Substitutions in a minibinder against LSm3

The target is U6 snRNA-associated Sm-like protein LSm3: MADVVGPRSDVSTVEQPLDLVRLSLDERIFVKLRGDRELRGVLHAYDGHLNMVLGEVEETITLVDVNEDTNEEIIRTVQRTFDMLFVRGDGVILVSPPSRA

The starting binder is: MRLVSRMRDRDGNIWFVFEDDDGNLYLVVLRPDGEVLVVGVLRAEDGERYFEPVDVVVTRYPVDPVDEDDDDYVYELEFDPDNDNVPVLVPVRR

Folding the sequences together gives this model.
């Protein structure tokens, strides 16, 4: 009885945010953090509070500088890489699972 | 030292995060066969507390495996002064 199927297949109906994160284990994901920070990295581990460990991480930080002479806003980005990064769940705005092209 | 998170990965490892009184985080991985990998220290000062870089240090230290549902033990992170103050994962009976 391994193939119990309803009118709509019950194969991995993902309606909870944590189910989507679980399916993304060992996949490269996108994480938007507070403070204009974005991460892309391989999801190694997670818990129910969206604390996560990412590997092979690329971080993009968006900064706004103001030229004091002209009052122009200068938008620049800073990119950093990390082998492994712990992400606190209370700082997470959005987790985007991998695209299944 | 306070336990912040107990996470699981796809391979059956358990990832622990501990926090000290200064806000630094320590990431420790326990494998199913009892091997312990210390991944390093996460410093709070590099940014907001939501995002902290990891300084990875791998140390193998044999530990008897415990059941994850065994509430007789909690893991604590200690520093071994006889071995360059390396962080170690110690089961402590409650």
């Amino acid at each position: 009885m391994a193939d119990v199927v309803g009118p709509r297949s019950d194969v991995s109906t993902v309606e909870q945010p944590l189910d989507l994160v679980r399916l993304s284990l060992d996949e490269r994901i996108f994480v938007k953090l507070r403070g204009d920070r974005e991460l892309r990295g391989v999801l190694h581990a997670y818990d129910g509070h969206l604390n996560m460990v990412l590997g092979e991480v690329e971080e993009t930080i968006t900064l706004v500088d103001v030229n004091e002479d002209t009052n122009e806003e200068i938008i620049r980005t800073v990119q950093r890489t990390f082998d492994m990064l712990f992400v606190r769940g209370d700082g997470v705005i959005l987790v985007s699972p991998p695209s299944r092209a | 030292m306070r336990l912040v998170s107990r996470m699981r990965d796809r391979d059956g490892n358990i990832w622990f995060v501990f926090e000290d009184d200064d806000g630094n985080l320590y990431l420790v991985v326990l494998r199913p066969d009892g091997e312990v990998l210390v991944v390093g220290v996460l410093r709070a000062e590099d940014g907001e507390r939501y995002f902290e870089p990891v300084d990875v240090v791998v140390t193998r230290y044999p530990v008897d495996p415990v059941d994850e549902d065994d509430d007789d033990y909690v893991y604590e992170l200690e520093f071994d002064p006889d071995n360059d103050n390396v962080p170690v994962l110690v089961p402590v009976r409650r």

All structures and binding effects described here are computational predictions, not measurements.

Problem: Step 1 applies D21E/G47P/E48D to the starting binder, our reference until something improves on it. Of these loop residues, only Glu48 reaches the target, grazing its Arg37. Will the target be bound less tightly?

Solution: No, about equally tightly in the prediction, so the substitutions are dropped. Asp48 still grazes target Arg37 and the other two make no lasting contact, which probably explains the indifference.

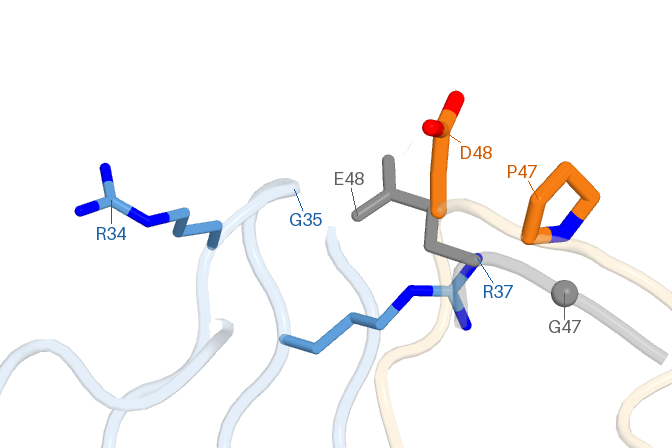
E48D and G47P, with old side chains in gray, new ones in orange and target Arg34, Gly35 and Arg37 in blue. In every panel, a dashed line is a polar contact in that particular model; a bond that most other predictions lack is treated as absent in the text.

Problem: Step 2 is R6F/E48D/D55S. Binder Arg6 brushes target Asp47, Glu48 brushes target Arg37, and Asp55 sits in a loop without stable contact. Does this make a better binder?

Solution: No, a worse one is predicted, and the reference stands. Phe6 and Asp48 keep the same faint contacts and Ser55 adds none, so the contacts leave the decline unexplained.

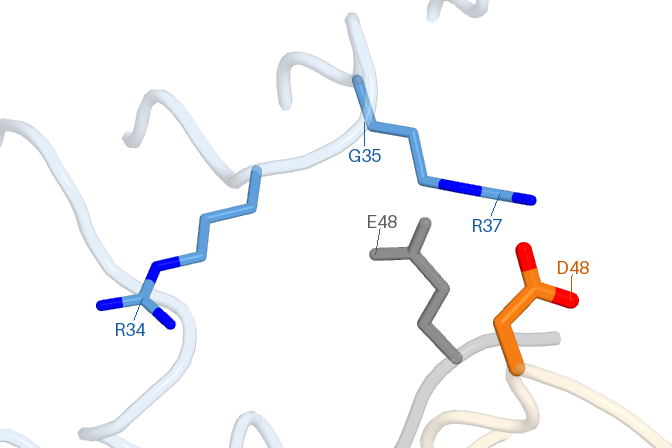
E48D beside target Arg34, Gly35 and Arg37.

Problem: Step 3 is E45A/G47P/E48D. Binder Glu45, on strand 4, and Gly47 have no lasting partner, while Glu48 grazes target Arg37. Claim: this variant binds better than the reference. Agree or disagree?

Solution: Agree, it is predicted to bind better and becomes the reference. Ala45 rests against target Phe82, and its backbone hydrogen-bonds to target Arg80. Binder Asp46 gains a salt bridge to target Arg37, and Arg49 a hydrogen bond to the backbone of target Arg34. Strand 5 also slides, so that binder Tyr50 replaces Phe51 against target Leu33, Glu59 and Leu85. Since G47P/E48D brought no gain in step 1, E45A is the likeliest cause, perhaps because a small, uncharged side chain lets the strand approach.

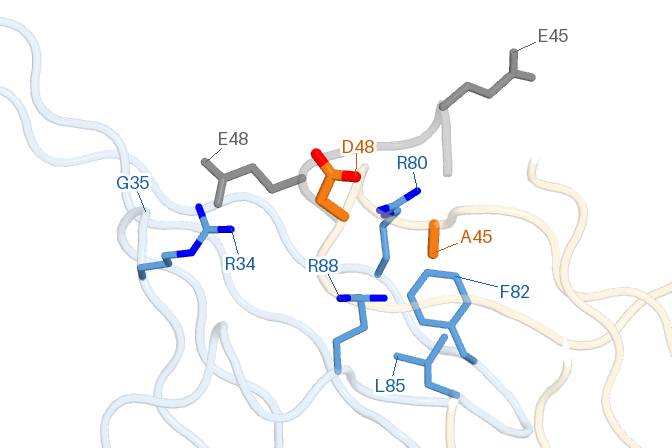
E48D and E45A with target Arg34, Arg80, Phe82 and Arg88.

Problem: Step 4 is M7S/A45W/D46Q. Binder Met7, on strand 1, fills a patch formed by target Ala45, Tyr46, Asp47, Asn51, Met52, Val53 and Phe86. The binder's own Ala45 meets target Arg80 and Phe82, and Asp46 pairs with target Arg37. Will binding be weaker?

Solution: Yes, far weaker by prediction, and the variant is discarded. It cannot be placed reliably on the target, so its contacts are unknown. Losing a long nonpolar side chain and a charge while adding a bulky ring could all contribute.

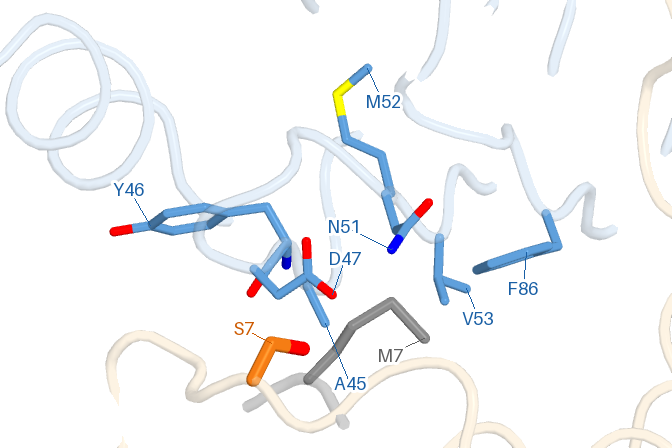
M7S with target Tyr46, Met52, Val53 and Phe86.

Problem: Step 5 is R8M/V17F/Y50H. Binder Arg8 skims the surface around target Tyr46, and Val17, on strand 2, touches target Phe86. Tyr50 nestles among target Leu33, Arg37, Leu39, Leu85 and Val87 and hydrogen-bonds to target Glu59. Does the binder improve?

Solution: No, it is modelled as far worse and is set aside. Phe17 adds contact with target Val53, but the pose shifts and His50 lies outside the pocket, by target Arg88, Asp90 and Gly91. The smaller, more polar histidine probably suits that largely nonpolar pocket poorly.

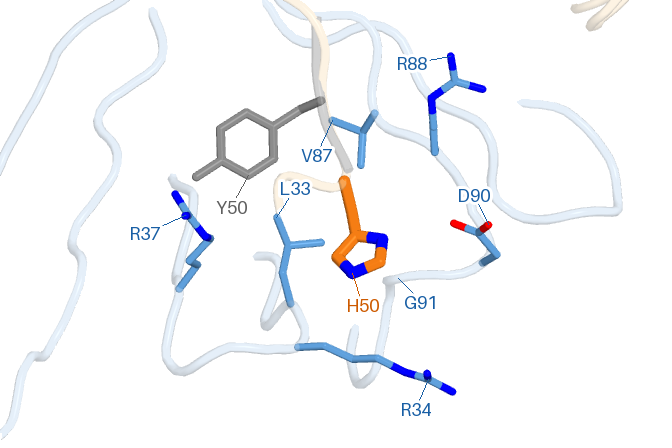
Y50H with target Leu33, Arg88, Asp90 and Gly91.

Problem: Step 6 is F16R/V17I/A45D. Binder Phe16 has no stable partner, Val17 touches target Phe86, and Ala45 meets target Arg80 and Phe82. Claim: this variant outdoes the reference. Agree or disagree?

Solution: Disagree; predicted binding is far worse, so the reference holds. Ile17 still touches target Phe86, but the binder moves, Asp45 loses contact and the salt bridges to target Asp26 and Arg37 break. A carboxylate may be unwelcome beside the ring of target Phe82.

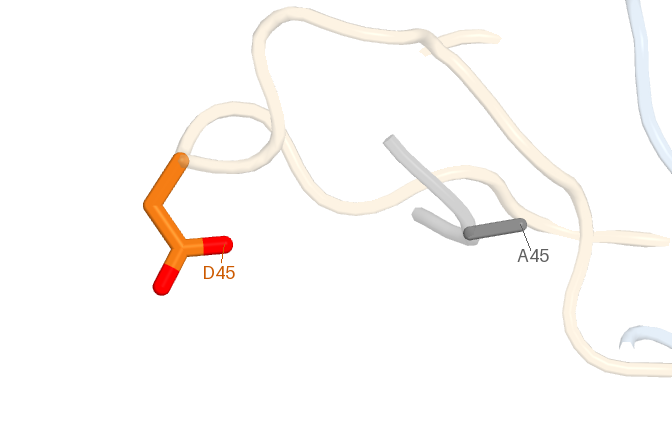
A45D, with the old binder laid onto the new pose and no target residue near enough to draw.

Problem: Step 7 is R10K/V17A/F51S. Binder Arg10, in a loop, bonds to the backbone of target Leu25 and pairs with target Asp26. Val17 touches target Phe86, while Phe51 shares a backbone hydrogen bond with that residue and leans on target Arg88. Will the target be held less tightly?

Solution: Yes, less tightly as computed, and nothing is kept. Lys10 stays in place without either polar bond, Ala17 still reaches target Phe86, and Ser51 only brushes target Leu85. Weakened pairing between strand 5 and the target is a plausible cause.

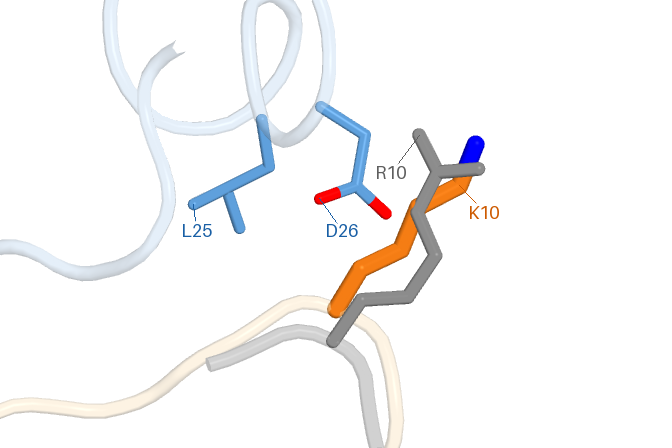
R10K beside target Leu25 and Asp26.

Problem: Step 8 is M7V/D48Y/R49Y. Binder Met7 fills its patch, and Asp48 grazes target Arg34, Arg88 and Asp90. Arg49 lies against target Arg34 and Arg37 despite their like charge, and bonds to the backbones of target Arg34 and Arg88. Does this make a better binder?

Solution: No, a far worse one is expected, and it is dropped. Val7 reaches only target Ala45, Tyr46 and Asp47, while Tyr48 grazes target Arg88. Tyr49 keeps the backbone pairing but loses the bond to target Arg34. Valine seems too short to span methionine's patch.

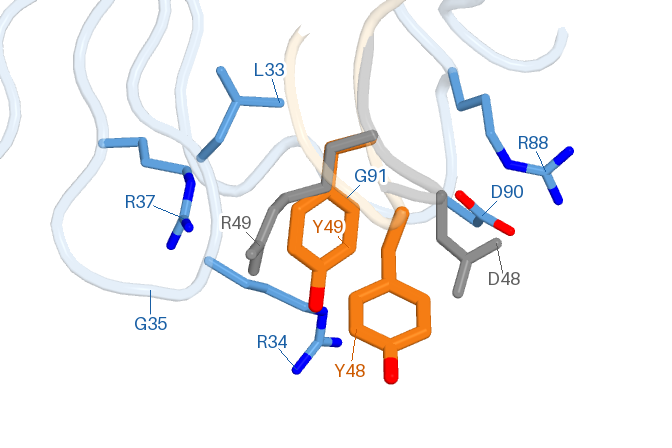
R49Y and D48Y with target Arg34, Arg37, Arg88 and Gly91.

Problem: Step 9 is D9H/V17F/R49Q. Binder Asp9 skims target His44 and Ala45, Val17 touches target Phe86, and Arg49 bonds to target Arg34 and Arg88. Claim: the variant is the better binder. Agree or disagree?

Solution: Disagree; it is predicted to bind worse, leaving the reference unchanged. His9 sits more fully against target His44 and Ala45, and Phe17 adds target Val53. However, Gln49 loses the bond to target Arg34, and binder Leu42 leaves target Phe86. These losses apparently outweigh the added packing.

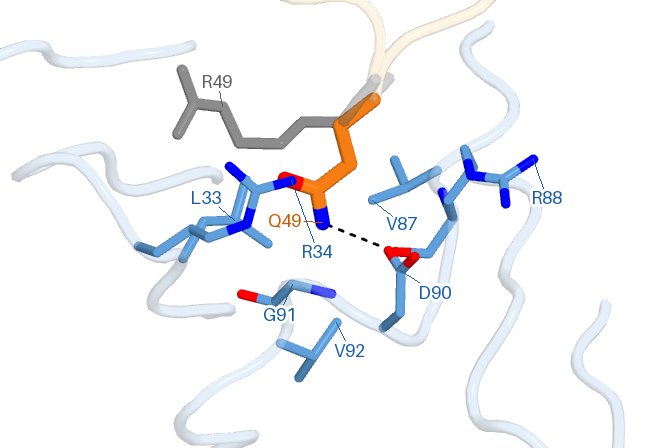
R49Q with target Arg34, Arg88 and Gly91.

Problem: Step 10 is V38M/P53A/D67P. Binder Val38, on strand 4, and Asp67, in a loop, have no lasting contact. Pro53, on strand 5, rests on target Met84. Will the target be bound less tightly?

Solution: No, more tightly in the prediction, and this becomes the reference. Ala53 keeps the contact with target Met84 and adds a backbone hydrogen bond to it. Met38 reaches the same methionine, and binder Trp15 picks up target His44. Proline lacks a backbone NH, so alanine plausibly extends the strand pairing, although no substitution here is tested alone.

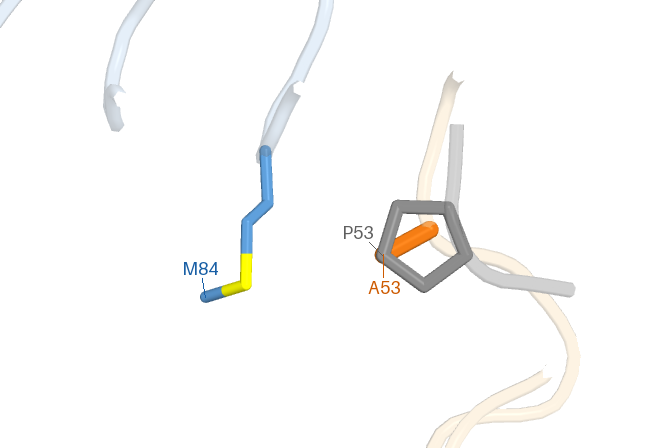
P53A beside target Met84.

Problem: Step 11 is W15Y/A45E/R49T. Binder Trp15, on strand 2, covers target His44, Ala45, Val53 and Met84. Binder Ala45 meets target Arg80 and Phe82, and Arg49 bonds to target Arg34 and Arg88. Does the binder get better?

Solution: No, it is computed to be worse and is not retained. Glu45 forms a salt bridge with target Arg80 but leaves target Phe82. Tyr15 misses target His44 and Met84, and Thr49 lacks the bond to target Arg34. The new charge pair seems insufficient to repay these losses.

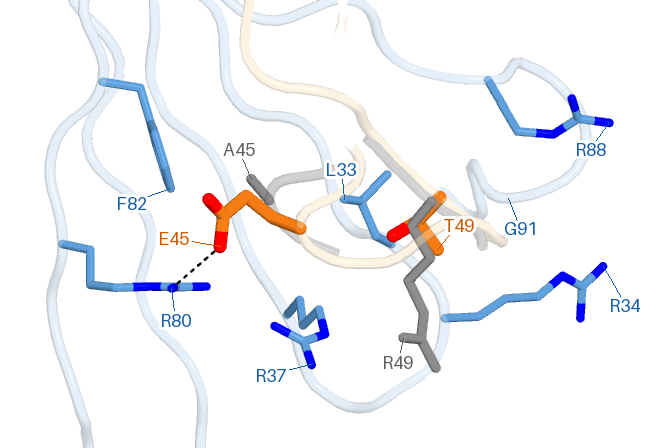
R49T and A45E with target Leu33, Arg34, Arg80 and Phe82.

Problem: Step 12 is R8M/V17I/R49E. Binder Arg8 now pairs backbones with target Tyr46, Val17 touches target Phe86, and Arg49 bonds to target Arg34 and Arg88 while lying against the positive target Arg37. Claim: this variant beats the reference. Agree or disagree?

Solution: Disagree; modelled binding is worse, and the reference stays. Met8 and Ile17 preserve their predecessors' contacts, but Glu49 retains only the backbone pairing with target Arg88. Arginine's reach and hydrogen bonding may matter more here than charge repulsion.

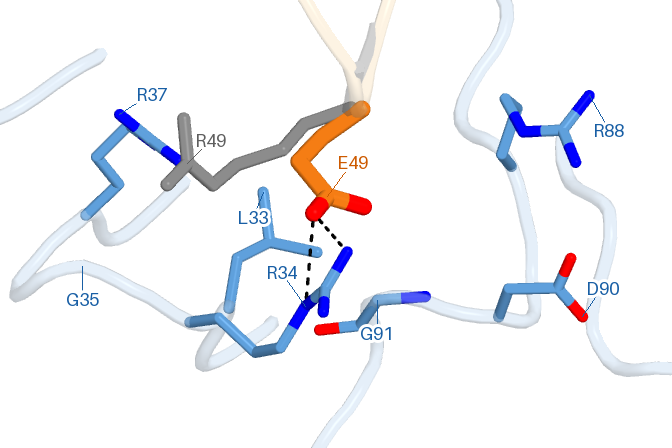
R49E with target Arg34, Arg37 and Arg88.

Problem: Step 13 is R8E/L42K/F51Y. Binder Arg8 pairs with the backbone of target Tyr46. Leu42, on strand 4, presses against target Phe86, whose backbone pairs with binder Phe51. Will binding loosen?

Solution: Yes, greatly, according to the prediction, so the variant is dropped. The binder repositions, Glu8 loses its backbone bond, Lys42 loses contact, and Tyr51 moves to target Leu33. A charged lysine is probably a poor replacement for leucine on this nonpolar surface, though any of the three could contribute.

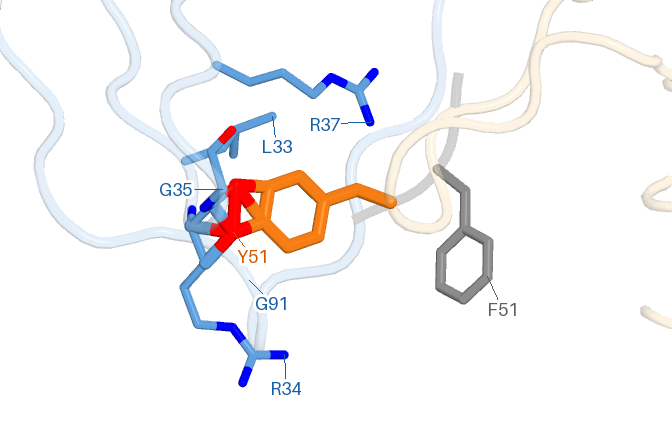
F51Y with target Leu33, Arg34 and Arg37, the old binder laid onto the new pose.

Problem: Step 14 is M7L/M38K/Y50E. Binder Met7 spans its patch, Met38 touches target Met84, and Tyr50 fills its pocket, bonded to target Glu59. Does this yield a better binder?

Solution: No, the prediction is a worse one, and it is set aside. Lys38 still touches target Met84, but Leu7 misses target Asp47 and Phe86, and Glu50 has no stable partner. A pocket of leucines with its own glutamate is likely to disfavor another negative charge.

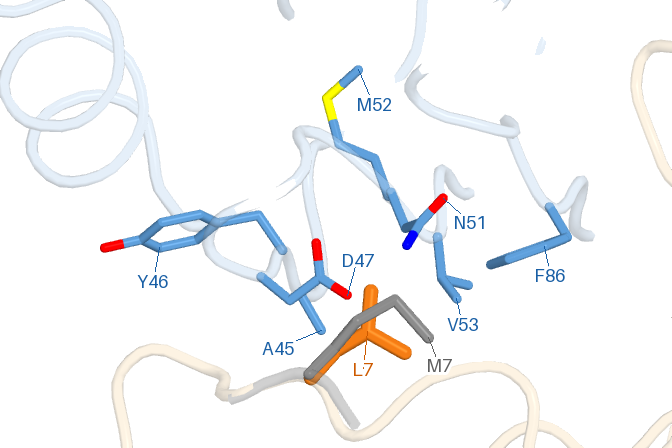
M7L with target Tyr46, Asp47, Val53 and Phe86.

Problem: Step 15 is D9E/L27V/R49D. Binder Asp9 skims target Leu25, His44 and Ala45, and Leu27, on strand 3, grazes target Val53 and Met84. Arg49 bonds to target Arg34 and Arg88. Claim: this variant binds better. Agree or disagree?

Solution: Disagree; it is expected to bind far worse and is discarded. Glu9 and Val27 remain peripheral, and Asp49 forms a salt bridge with target Arg34 in place of the bond to its backbone. Binder Tyr50 loses target Arg37, and binder Ala45 its bond to target Arg80. Matching charges seems to come at the cost of the surrounding fit.

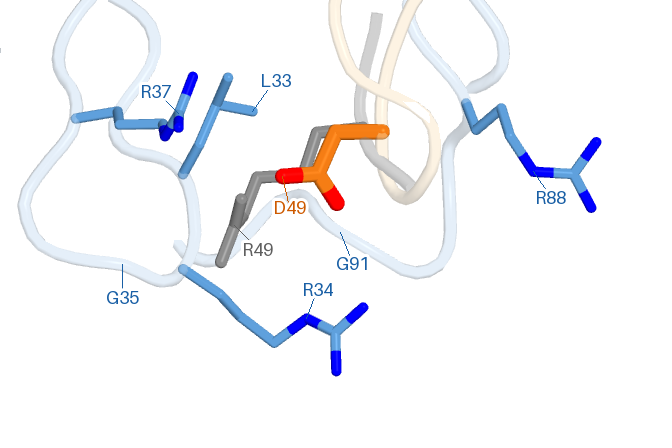
R49D with target Arg34, Arg37 and Arg88.

Problem: Step 16 is R6Y/Y50D/E52R. Binder Arg6 brushes target Asp47, Tyr50 occupies the pocket by target Glu59, and Glu52 lies against target Phe82. Will the target be bound less tightly?

Solution: Yes, far less tightly as modelled, so the reference remains. Tyr6 still brushes target Asp47, but Asp50 and Arg52 lose contact, the pose changes, and the backbone bonds to target Phe86 and Arg88 disappear. This suggests that the tyrosine helps hold strand 5 in register.

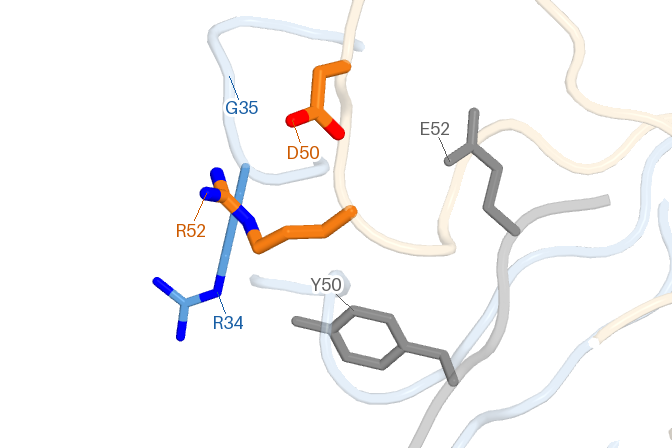
Y50D and E52R with target Arg34 and Gly35, the old binder laid onto the new pose.

Problem: Step 17 is D9F/Y50M/F51N. Binder Asp9 skims the surface around target His44, Tyr50 fills its pocket, and Phe51 meets target Phe86 and Arg88. Does the binder improve?

Solution: No, it is predicted to be far worse and is dropped. No trustworthy bound arrangement emerges, leaving no contacts to inspect. Removing both neighboring aromatic rings may leave strand 5 unanchored.

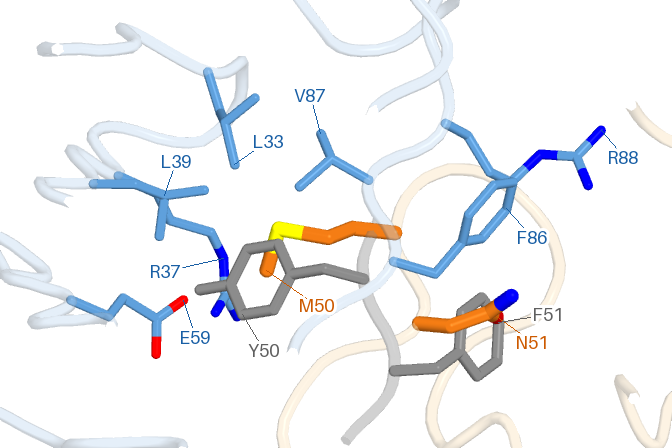
Y50M and F51N with target Leu33, Glu59, Phe86 and Arg88.

Problem: Step 18 is R10K/L27P/A45V. Binder Arg10 rests on target Leu25 and Asp26, Leu27 grazes target Val53 and Met84, and binder Ala45 meets target Arg80 and Phe82. Claim: the variant improves on the reference. Agree or disagree?

Solution: Disagree; computed binding is worse, and it is not kept. Lys10 holds the same contacts, and Val45 keeps target Phe82 but loses the bond to target Arg80. Pro27 makes no lasting contact, and binder Trp15 and Met38 both leave target Met84, possibly because proline distorts strand 3.

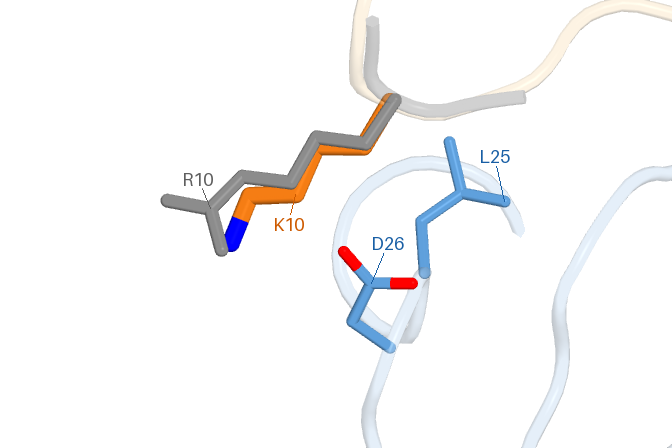
R10K beside target Leu25 and Asp26.

The best design overall combines E45A/G47P/E48D with V38M/P53A/D67P. It is predicted to bind far better than the start, through a confidently modelled interface. Its sequence is: MRLVSRMRDRDGNIWFVFEDDDGNLYLVVLRPDGEVLMVGVLRAADPDRYFEAVDVVVTRYPVDPVPEDDDDYVYELEFDPDNDNVPVLVPVRR

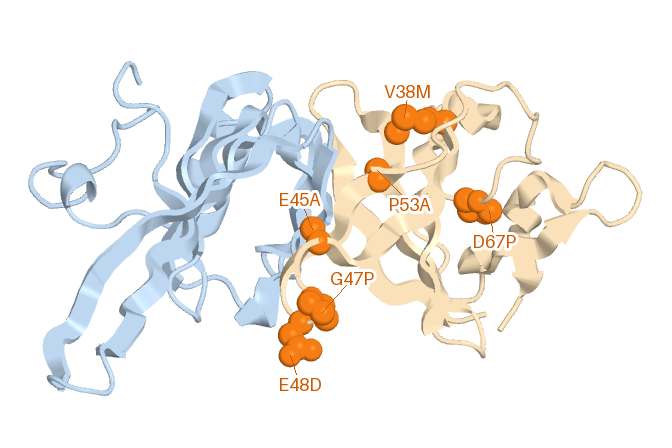
The whole final complex, with the target pale blue, the binder pale orange and side chains that differ from the start as orange spheres.

Because the substitutions come in groups, preferences at single positions are inferences. The predictions favor a binder strand that pairs backbones with the target, joining binder positions 49, 51 and 53 to target Arg88, Phe86 and Met84. Along it they favor arginine at 49 to reach the backbone of target Arg34, tyrosine at 50 to fill the pocket and bond to target Glu59, phenylalanine at 51, and a residue with a free backbone NH, such as alanine, at 53.

Around that strand, they favor nonpolar coverage: a long, flexible methionine at binder position 7, a broad tryptophan at 15, Val17 and Leu42 against target Phe86, and Met38 against target Met84. A small alanine at binder position 45 suits target Phe82, and aspartate at 46 complements target Arg37.

The predictions argue against shortening binder Met7, putting acids at 45 or 50, charging position 42, or placing proline in the strands at 27 or 53. They also caution against choosing by charge alone, since every variant that replaces binder Arg49 is predicted to bind worse, even when it offers an acid to the target's nearby arginines.